# Reading a nanobody interface, one change at a time

The starting design is a 123-residue nanobody (VHH) modelled against a largely helical surface of its target, a large polyvalent protein associated domain-containing protein from Oscillospiraceae. All structures and outcomes here are computed predictions, untested by experiment.

Target sequence: MKVEFTFDKEQIQQYGYTVDAVKQTILRGFVAKGLRCTSDDEPMTFTDSGHKEDFSNMWAILMALLRTDWFPKFAASCTWYDDDGTQEDVLSQAWKIQRQKMA

Starting nanobody: QLQLVESGGGLVQAGGSLRLSCTASGFAIAMGWFRQGPGKEREFVASIYSIGDTTNYADSVKGRFTISRDNAKNTLYLQMNSLKSEDTAVYYCAAQTESKLRLPQDPDAYDYWGKGTRVTVSS

Predicted structure:
């Protein structure tokens, strides 16, 4: 399993942040759960470490990112890759989360 | 429970330098400095992560201020050079002990705060 991130650098800079600050915030979320960063370039990439809880931990982080006020604005793409080769557009979930907050 | 104690504030002439210190009672994954000037809202100054030494600075202090830390002493430093009257403020040390997926400029990223140290820059 892996997830890939790309970032909207102009949007990040317009709000007075740096791409490095955004990347480091995400990195620390994954590292806190023992998940592995395999690329610090774009796309920024994280994989499971072979532990049974990695799937649930990765998705908990992704859902928490979608709930922030900054991640949906600053991410250009966020793509989940399953072990069977299927893909999911994680950012497409953002508007479902907004409906949950409004309910 | 983490405790933060700032020191090093004082009166300094414009163009001068001052070094602030903040001693933490334990480990923090990120630490930072915020300031509140007279009649202003609290604003971000600088932050540093304990691993990787990634630093972040507010645009208003870039090139003049340097944040650093000594992990052996659990101490955060802010070296302030080329001080201006606009830098007059109470400076607060802040610490994060858990990842919250909040950007370092967000004061809600930090769980623990010092009482502050006053810096006055005279012209």
């Amino acid at each position: 399993m892996k997830v890939e991130f790309t970032f909207d650098k102009e949007q990040i800079q317009q709000y007075g942040y740096t791409v490095d600050a955004v990347k480091q915030t995400i990195l620390r979320g994954f590292v806190a759960k023992g998940l592995r960063c395999t690329s610090d370039d774009e796309p920024m990439t994280f994989t499971d470490s072979g532990h049974k809880e990695d799937f649930s931990n990765m998705w908990a982080i992704l859902m928490a990112l979608l709930r922030t006020d900054w991640f949906p604005k600053f991410a250009a793409s966020c793509t989940w890759y399953d072990d069977d080769g299927t893909q999911e557009d994680v950012l497409s979930q953002a508007w479902k989360i907004q409906r949950q907050k409004m309910a | 429970q983490l405790q933060l104690v700032e020191s090093g504030g004082g009166l300094v002439q414009a163009g001068g330098s001052l070094r602030l210190s903040c001693t933490a009672s334990g480990f923090a994954i990120a630490m930072g400095w915020f300031r509140q000037g007279p009649g202003k809202e609290r604003e971000f100054v600088a932050s540093i992560y304990s691993i990787g030494d990634t630093t972040n600075y507010a645009d208003s202090v870039k090139g003049r201020f340097t944040i650093s830390r000594d992990n052996a002493k659990n101490t955060l430093y802010l070296q302030m050079n080329s001080l201006k009257s606009e830098d007059t403020a109470v400076y607060y040390c802040a610490a994060q002990t858990e990842s919250k997926l909040r950007l370092p400029q967000d004061p809600d990223a930090y769980d623990y705060w010092g009482k502050g140290t006053r810096v006055t820059v005279s012209s």

Numbering runs sequentially along each chain, without an antibody numbering scheme.

The nanobody's third binding loop, CDR3, covers a mostly hydrophobic patch. Its Leu103 nestles among target Tyr17, Val22, Thr25, Trp70 and Phe74, while its Leu101 lies against target Ala64 and Leu65 and makes a backbone hydrogen bond to Trp70. Binder Ser99, Pro104 and Gln105 touch target Arg28, Ala21 and Tyr17, respectively.

The region around the second loop, CDR2, meets the target helix carrying Gln24 and Arg28. Binder Tyr49 leans on both, Thr54 touches the glutamine, and the backbone of Ile51 hydrogen-bonds to the arginine.

Each candidate changes the nanobody and is compared with the baseline, the best design so far.

## 1. Candidate p.Leu103Ser

With p.Leu103Ser in CDR3, the design scores far below the baseline, and the change is dropped. Leucine fills the space among target Tyr17, Val22, Thr25, Trp70 and Phe74, whereas the serine variant cannot be placed reliably. A small polar side chain probably leaves this greasy hollow unfilled.

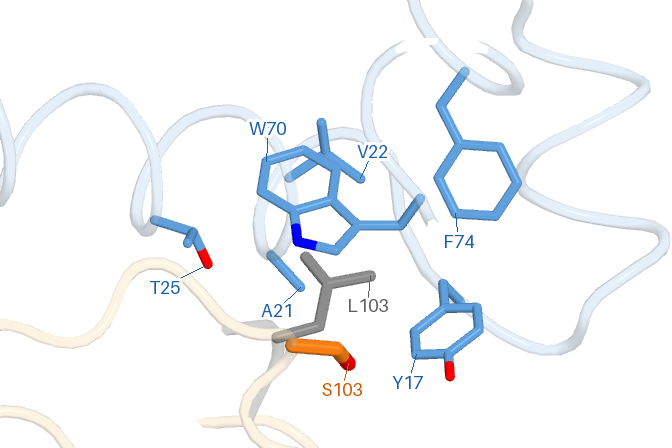
The p.Leu103Ser variant laid onto the earlier pose near target Tyr17, Val22, Trp70 and Phe74, with the old side chain gray, the new one orange and target residues blue. Only one of the repeated predictions is pictured each time, with dashes for its possible hydrogen bonds; a bond that most other predictions lack is treated as absent in the text.

## 2. Candidate p.Ala30Leu with p.Arg102Lys

Together, p.Ala30Leu in the first loop and p.Arg102Lys in CDR3 are expected to help, and both enter the baseline. Position 30 has no consistent target contact with either side chain. Lysine at 102 keeps the positive charge and, like arginine, only grazes target Thr25 and Trp70. The contacts do not explain the gain, and neither change can be credited alone.

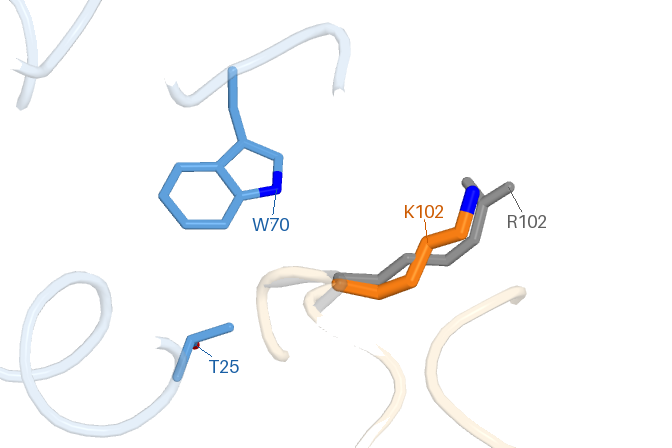
The p.Arg102Lys change beside target Thr25 and Trp70.

## 3. Candidate p.Thr54Ser

Computed binding holds about steady with p.Thr54Ser in CDR2, so the baseline stays. Threonine rests against target Asp20 and Gln24. Serine, which keeps the hydroxyl but lacks the methyl group, still touches Gln24 and hydrogen-bonds to Asp20. The new bond may simply offset the lost packing.

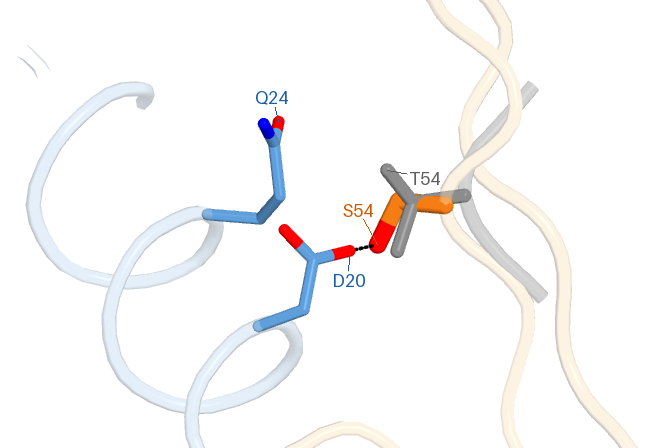
The p.Thr54Ser change with target Asp20 and Gln24.

## 4. Candidate p.Gly52Arg

The CDR2 change p.Gly52Arg makes the design far less likely to bind, by the model, and is set aside. Glycine has no lasting contact with the target, and with arginine the placement of the nanobody becomes uncertain. In this baseline the loop may need glycine's flexibility or small size, though the contacts cannot establish that.

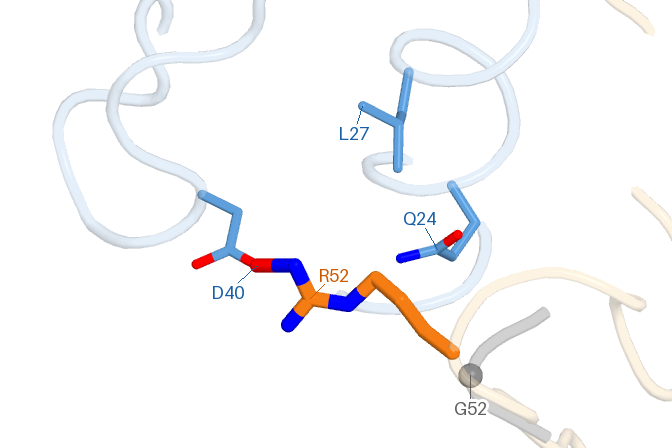
The p.Gly52Arg change with target Gln24, Leu27 and Asp40.

## 5. Candidate p.Ser99Ala

In CDR3, p.Ser99Ala scores about level with the baseline and is not kept. Serine touches target Arg28 and, in this baseline, hydrogen-bonds to the backbone of target Gly29. Alanine preserves the Arg28 contact but has no hydroxyl for the bond, which suggests that the bond contributes little.

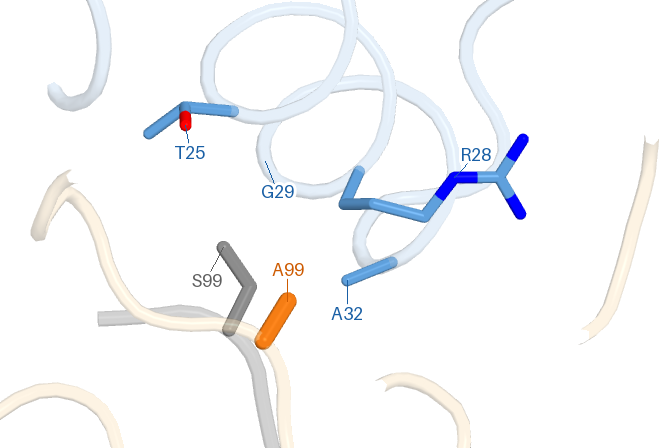
The p.Ser99Ala change near target Thr25, Arg28, Gly29 and Ala32.

## 6. Candidate p.Tyr49Leu

At the edge of CDR2, p.Tyr49Leu leaves computed binding about the same, and tyrosine stays. The tyrosine lies against target Gln24 and Arg28 and hydrogen-bonds to Thr25. Leucine gives up that bond while contacting Gln24, Leu27 and Arg28.

Nearby, binder Ile29 and Leu30 now reach target Arg28, and binder Ser47 hydrogen-bonds to target Gln24. These gains may compensate for losing the aromatic ring and its hydroxyl.

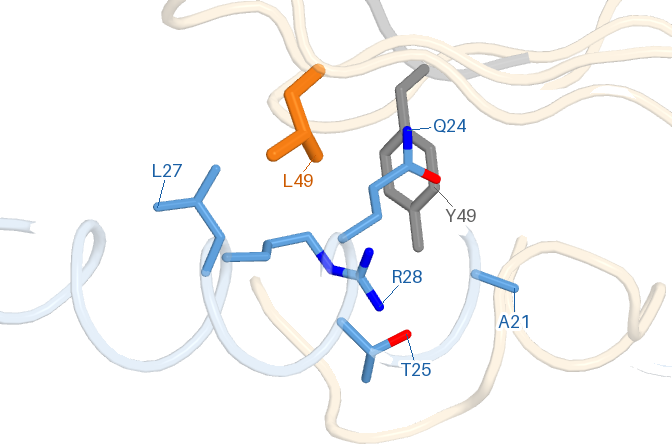
The p.Tyr49Leu change among target Gln24, Thr25, Leu27 and Arg28.

## 7. Candidate p.Lys102Ser with p.Pro104Met

Computed binding goes down with p.Lys102Ser and p.Pro104Met, so neither CDR3 change is retained. Position 102 still brushes target Thr25 and Trp70, and methionine touches target Ala21 as proline does. Binder Gln105 even gains a hydrogen bond to the backbone of target Thr18.

The contacts therefore offer no clear cause. Losing proline's restraint on the loop is one possibility, but its effect cannot be separated from losing the lysine.

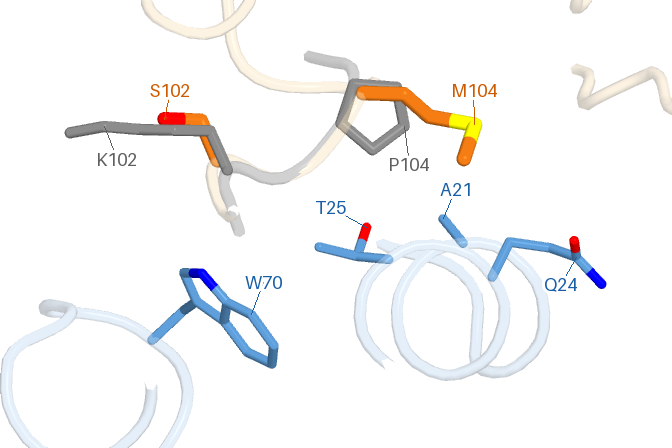
The p.Lys102Ser and p.Pro104Met changes near target Ala21, Gln24, Thr25 and Trp70.

## 8. Candidate p.Tyr49Ser

The candidate carrying p.Tyr49Ser scores above the baseline and replaces it. Tyrosine's packing against target Gln24 and Arg28 and its bond to Thr25 give way to a serine hydrogen bond with Gln24.

Meanwhile, binder Ile29 and Leu30 gain contact with target Arg28, and binder Ile51 with target Leu27. A small polar residue may let its neighbors settle against the helix. Leucine at 49 also brings in Ile29 and Leu30 without a net gain, so their contacts alone are unlikely to be the explanation.

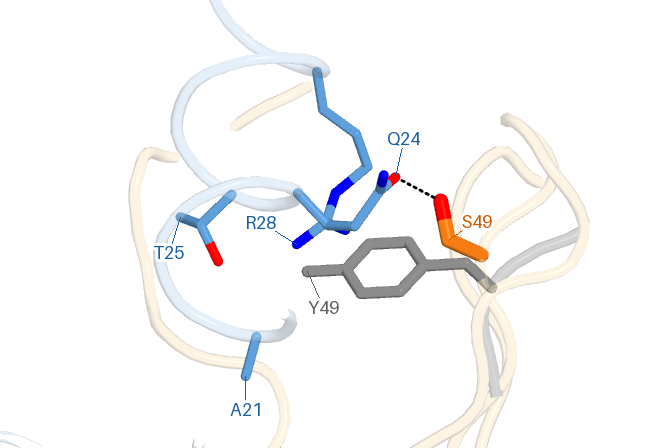
The p.Tyr49Ser change beside target Ala21, Gln24, Thr25 and Arg28.

## 9. Candidate p.Gly52Arg

On the Ser49 baseline, p.Gly52Arg is predicted to be roughly neutral and is not adopted. Where glycine makes no stable contact, arginine lies along target Leu27 and Asp40 and forms a salt bridge with the latter. The cost of taking charged groups out of water may cancel the benefit.

Only position 49 distinguishes this sequence from candidate 4, showing how strongly a change can depend on its surroundings.

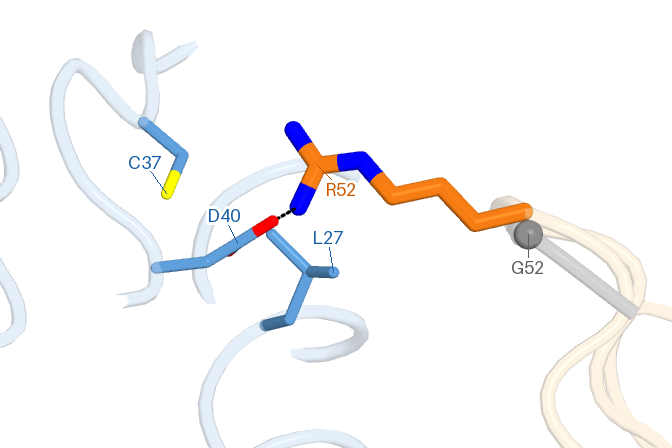
The p.Gly52Arg change near target Leu27, Cys37 and Asp40.

## 10. Candidate p.Gly52Arg with p.Asp53Gly

Pairing p.Gly52Arg with p.Asp53Gly makes little difference to computed binding, and the baseline stands. Arginine again reaches target Leu27 and pairs with Asp40. Binder position 53 has no regular target partner as either aspartate or glycine, consistent with a minor role here.

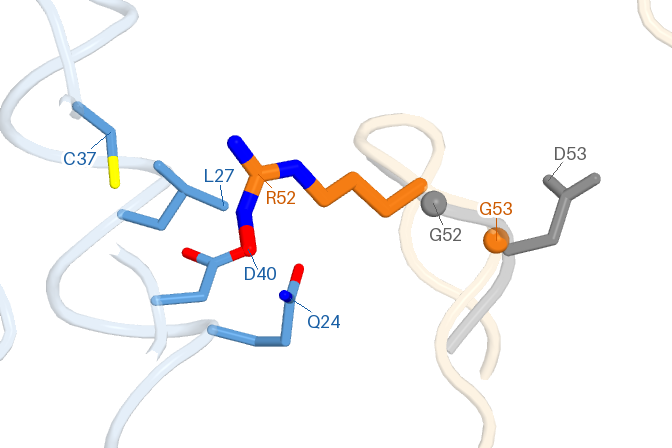
The p.Gly52Arg and p.Asp53Gly changes with target Gln24, Leu27, Cys37 and Asp40.

## 11. Candidate p.Ile51Arg

The CDR2 change p.Ile51Arg is expected to hurt greatly and is discarded. Isoleucine sits against target Leu27, Arg28 and Val31, while arginine maintains no contact with the target. This surface appears to suit a compact hydrophobic side chain, and a positive charge may also be repelled by target Arg28.

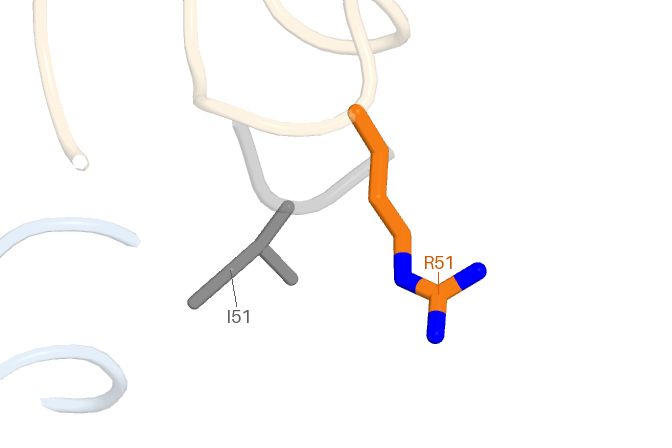
The p.Ile51Arg change, with the old binder laid onto the new pose.

## 12. Candidate p.Leu101Phe

Computed binding goes down sharply with p.Leu101Phe in CDR3, so leucine remains. It fits against target Ala64 and Leu65, with its backbone hydrogen-bonded to Trp70. The phenylalanine variant yields no dependable binding arrangement. Both side chains are hydrophobic, so the ring's size or shape is the likelier problem.

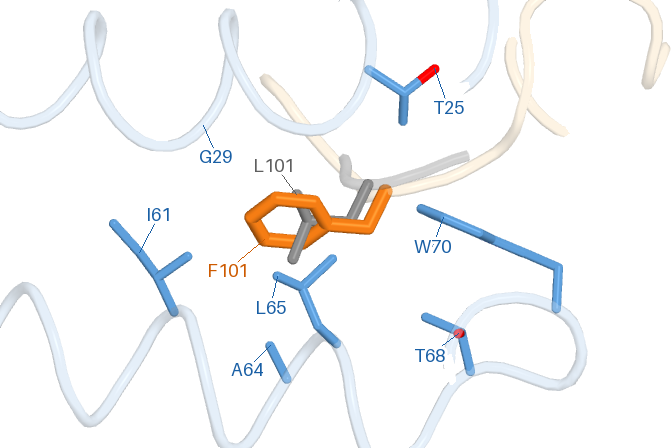
The p.Leu101Phe change among target Ile61, Ala64, Leu65 and Trp70.

## 13. Candidate p.Thr54Ser

Made alongside Ser49, p.Thr54Ser leaves the design more likely to bind, by the model, and joins the baseline. Here threonine both touches and hydrogen-bonds to target Gln24. Serine keeps the packing but bonds to target Asp20 instead.

In candidate 3, where this change is neutral, threonine has packing against Asp20 to lose. Here it has none, which may make the bond to the carboxylate a net gain.

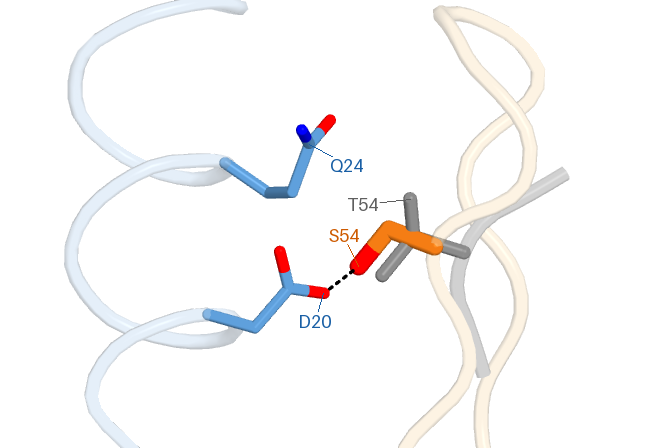
The p.Thr54Ser change beside target Asp20 and Gln24.

## 14. Candidate p.Thr55His with p.Pro104Leu

The combination of p.Thr55His in CDR2 and p.Pro104Leu in CDR3 scores far below the baseline and is dropped. Threonine only skims target Asp20, and histidine skims Asp20 and Gln24. Leucine keeps proline's contact with target Ala21, adds Gln24 and makes a backbone hydrogen bond to Thr25.

Elsewhere, binder Leu103 gains target Phe74, and binder Gln105 bonds to the backbone of target Thr18. However, binder Ile29, Ile51 and Ser99 lose their respective contacts with target Arg28, Leu27 and Gly29. The interface seems to shift unfavorably, though either change could be responsible.

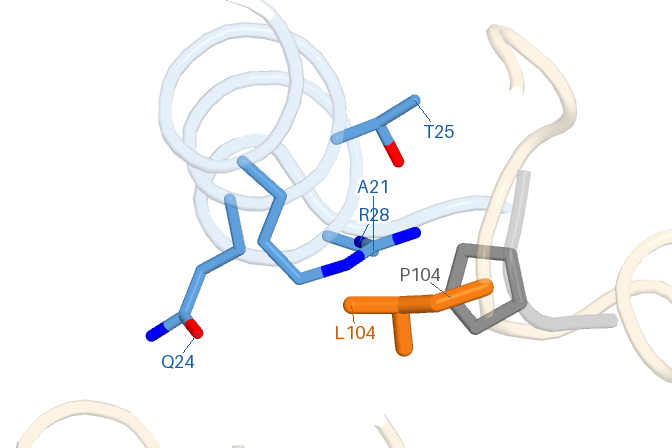
The p.Pro104Leu change near target Ala21, Gln24, Thr25 and Arg28.

## 15. Candidate p.Ile29Leu with p.Leu103Pro

With p.Ile29Leu in the first loop and p.Leu103Pro in CDR3, the model finds binding far less likely, and neither is kept. In the baseline, Ile29 touches target Arg28, and Leu103 meets target Tyr17, Val22, Thr25 and Trp70. The variant has no trustworthy placement.

Proline shortens the hydrophobic reach and constrains the backbone. Damage at 103 would agree with candidate 1, but this pair does not isolate it.

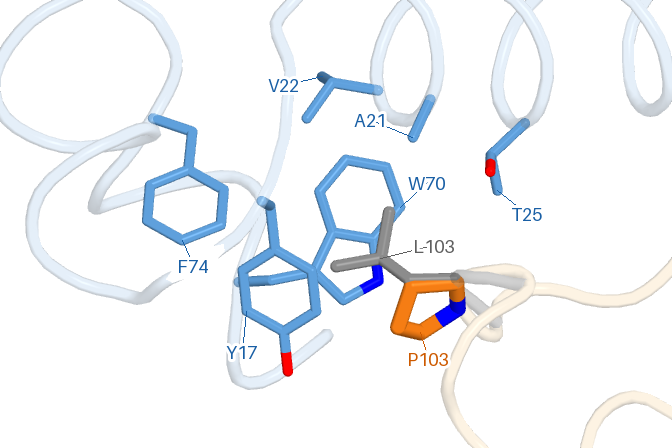
The p.Leu103Pro change laid onto the earlier pose, among target Tyr17, Val22, Thr25, Trp70 and Phe74.

## 16. Candidate p.Leu101Phe with p.Leu103Phe

Introducing p.Leu101Phe and p.Leu103Phe together is expected to hurt severely, so both leucines stay. Each ring retains its leucine's contacts, with Phe101 adding target Gly29 and Ile61, and Phe103 adding target Ala21 and Phe74.

Yet binder Asn56 loses its hydrogen bond to target Thr18 and its contact with Ala21, and binder Ser99 loses its bond to target Gly29. The rings may crowd the site and displace other parts of the nanobody. Touching more of the target need not mean fitting it better.

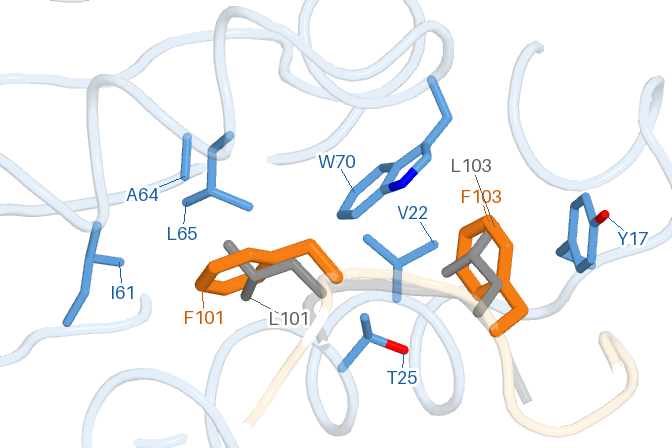
The p.Leu101Phe and p.Leu103Phe changes with target Tyr17, Val22, Ile61, Ala64, Leu65 and Trp70.

## 17. Candidate p.Gly52Arg

With Ser49 and Ser54 both present, p.Gly52Arg scores about the same as the baseline and is not carried forward. Arginine supplies a salt bridge to target Asp40 where glycine has no persistent contact, while binder Ser99 loses its bond to the backbone of target Gly29. Again, the charge pair brings no evident advantage.

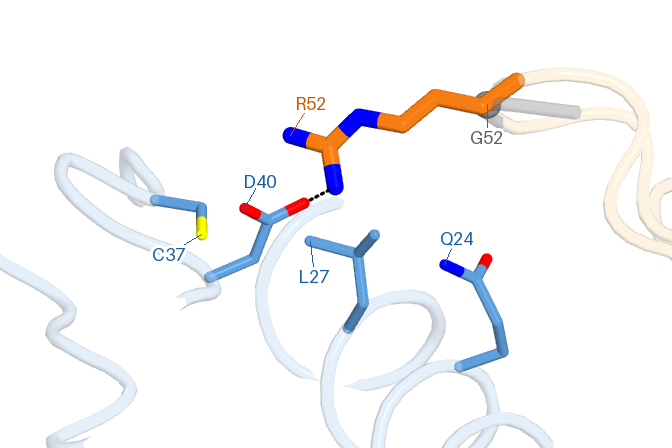
The p.Gly52Arg change beside target Gln24, Leu27, Cys37 and Asp40.

## 18. Candidate p.Gly52Arg with p.Pro107Glu

Computed binding goes up when p.Gly52Arg comes with p.Pro107Glu in CDR3, and both are adopted. Unlike glycine, arginine contacts target Leu27 and forms the salt bridge to Asp40. Neither proline nor glutamate at 107 steadily touches the target.

Hydrogen bonds rearrange elsewhere. Binder Asn56 and the Thr55 backbone now bond to target Gln24, and binder Gln105 to the backbone of target Gly16. Binder Ser54, Asn56 and Ser99 lose their respective bonds to target Asp20, Thr18 and Gly29.

Comparison with candidate 17 points to p.Pro107Glu as the difference, at least when Arg52 is present. It may act indirectly through loop shape or charge.

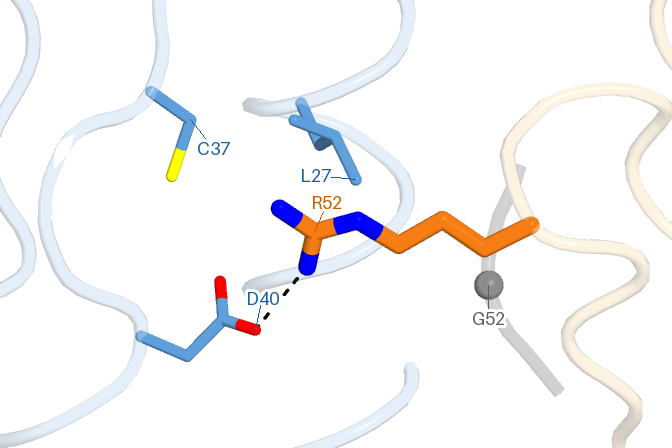
The p.Gly52Arg change among target Gln24, Leu27, Cys37 and Asp40.

## The final design and what this target wants

Candidate 18 is the best design overall and scores far above the start, with a confidently predicted interface. It carries p.Ala30Leu, p.Tyr49Ser, p.Gly52Arg, p.Thr54Ser, p.Arg102Lys and p.Pro107Glu.

Final nanobody: QLQLVESGGGLVQAGGSLRLSCTASGFAILMGWFRQGPGKEREFVASISSIRDSTNYADSVKGRFTISRDNAKNTLYLQMNSLKSEDTAVYYCAAQTESKLKLPQDEDAYDYWGKGTRVTVSS

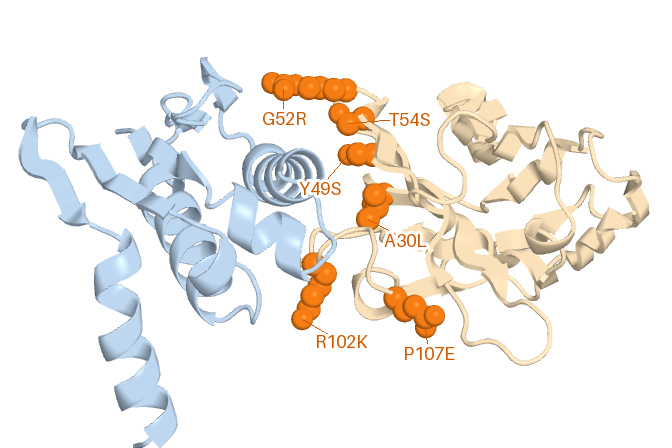
The whole final complex, with the target pale blue, the binder pale orange and side chains that differ from the start as orange spheres.

The predictions favor aliphatic side chains at the heart of the interface: binder Leu101 against target Ala64 and Leu65, binder Leu103 among target Tyr17, Val22, Thr25 and Trp70, and binder Ile51 against target Leu27, Arg28 and Val31. Binder Ile29 and Leu30 add packing on target Arg28, while binder Gln105 and Asp106 cover target Tyr17.

Near target Asp20 and Gln24, the predictions favor small polar residues, with serine at binder position 49 and, once that is present, at 54. With Ser49 in place, binder Arg52 can pair with target Asp40, although a predicted gain appears only alongside binder Glu107.

The changes to avoid, by the model, are serine at 103, phenylalanine at 101, arginine at 51, and arginine at 52 while Tyr49 remains. Proline or phenylalanine at 103 and replacements of Pro104 also look unfavorable, but that evidence comes only from paired changes.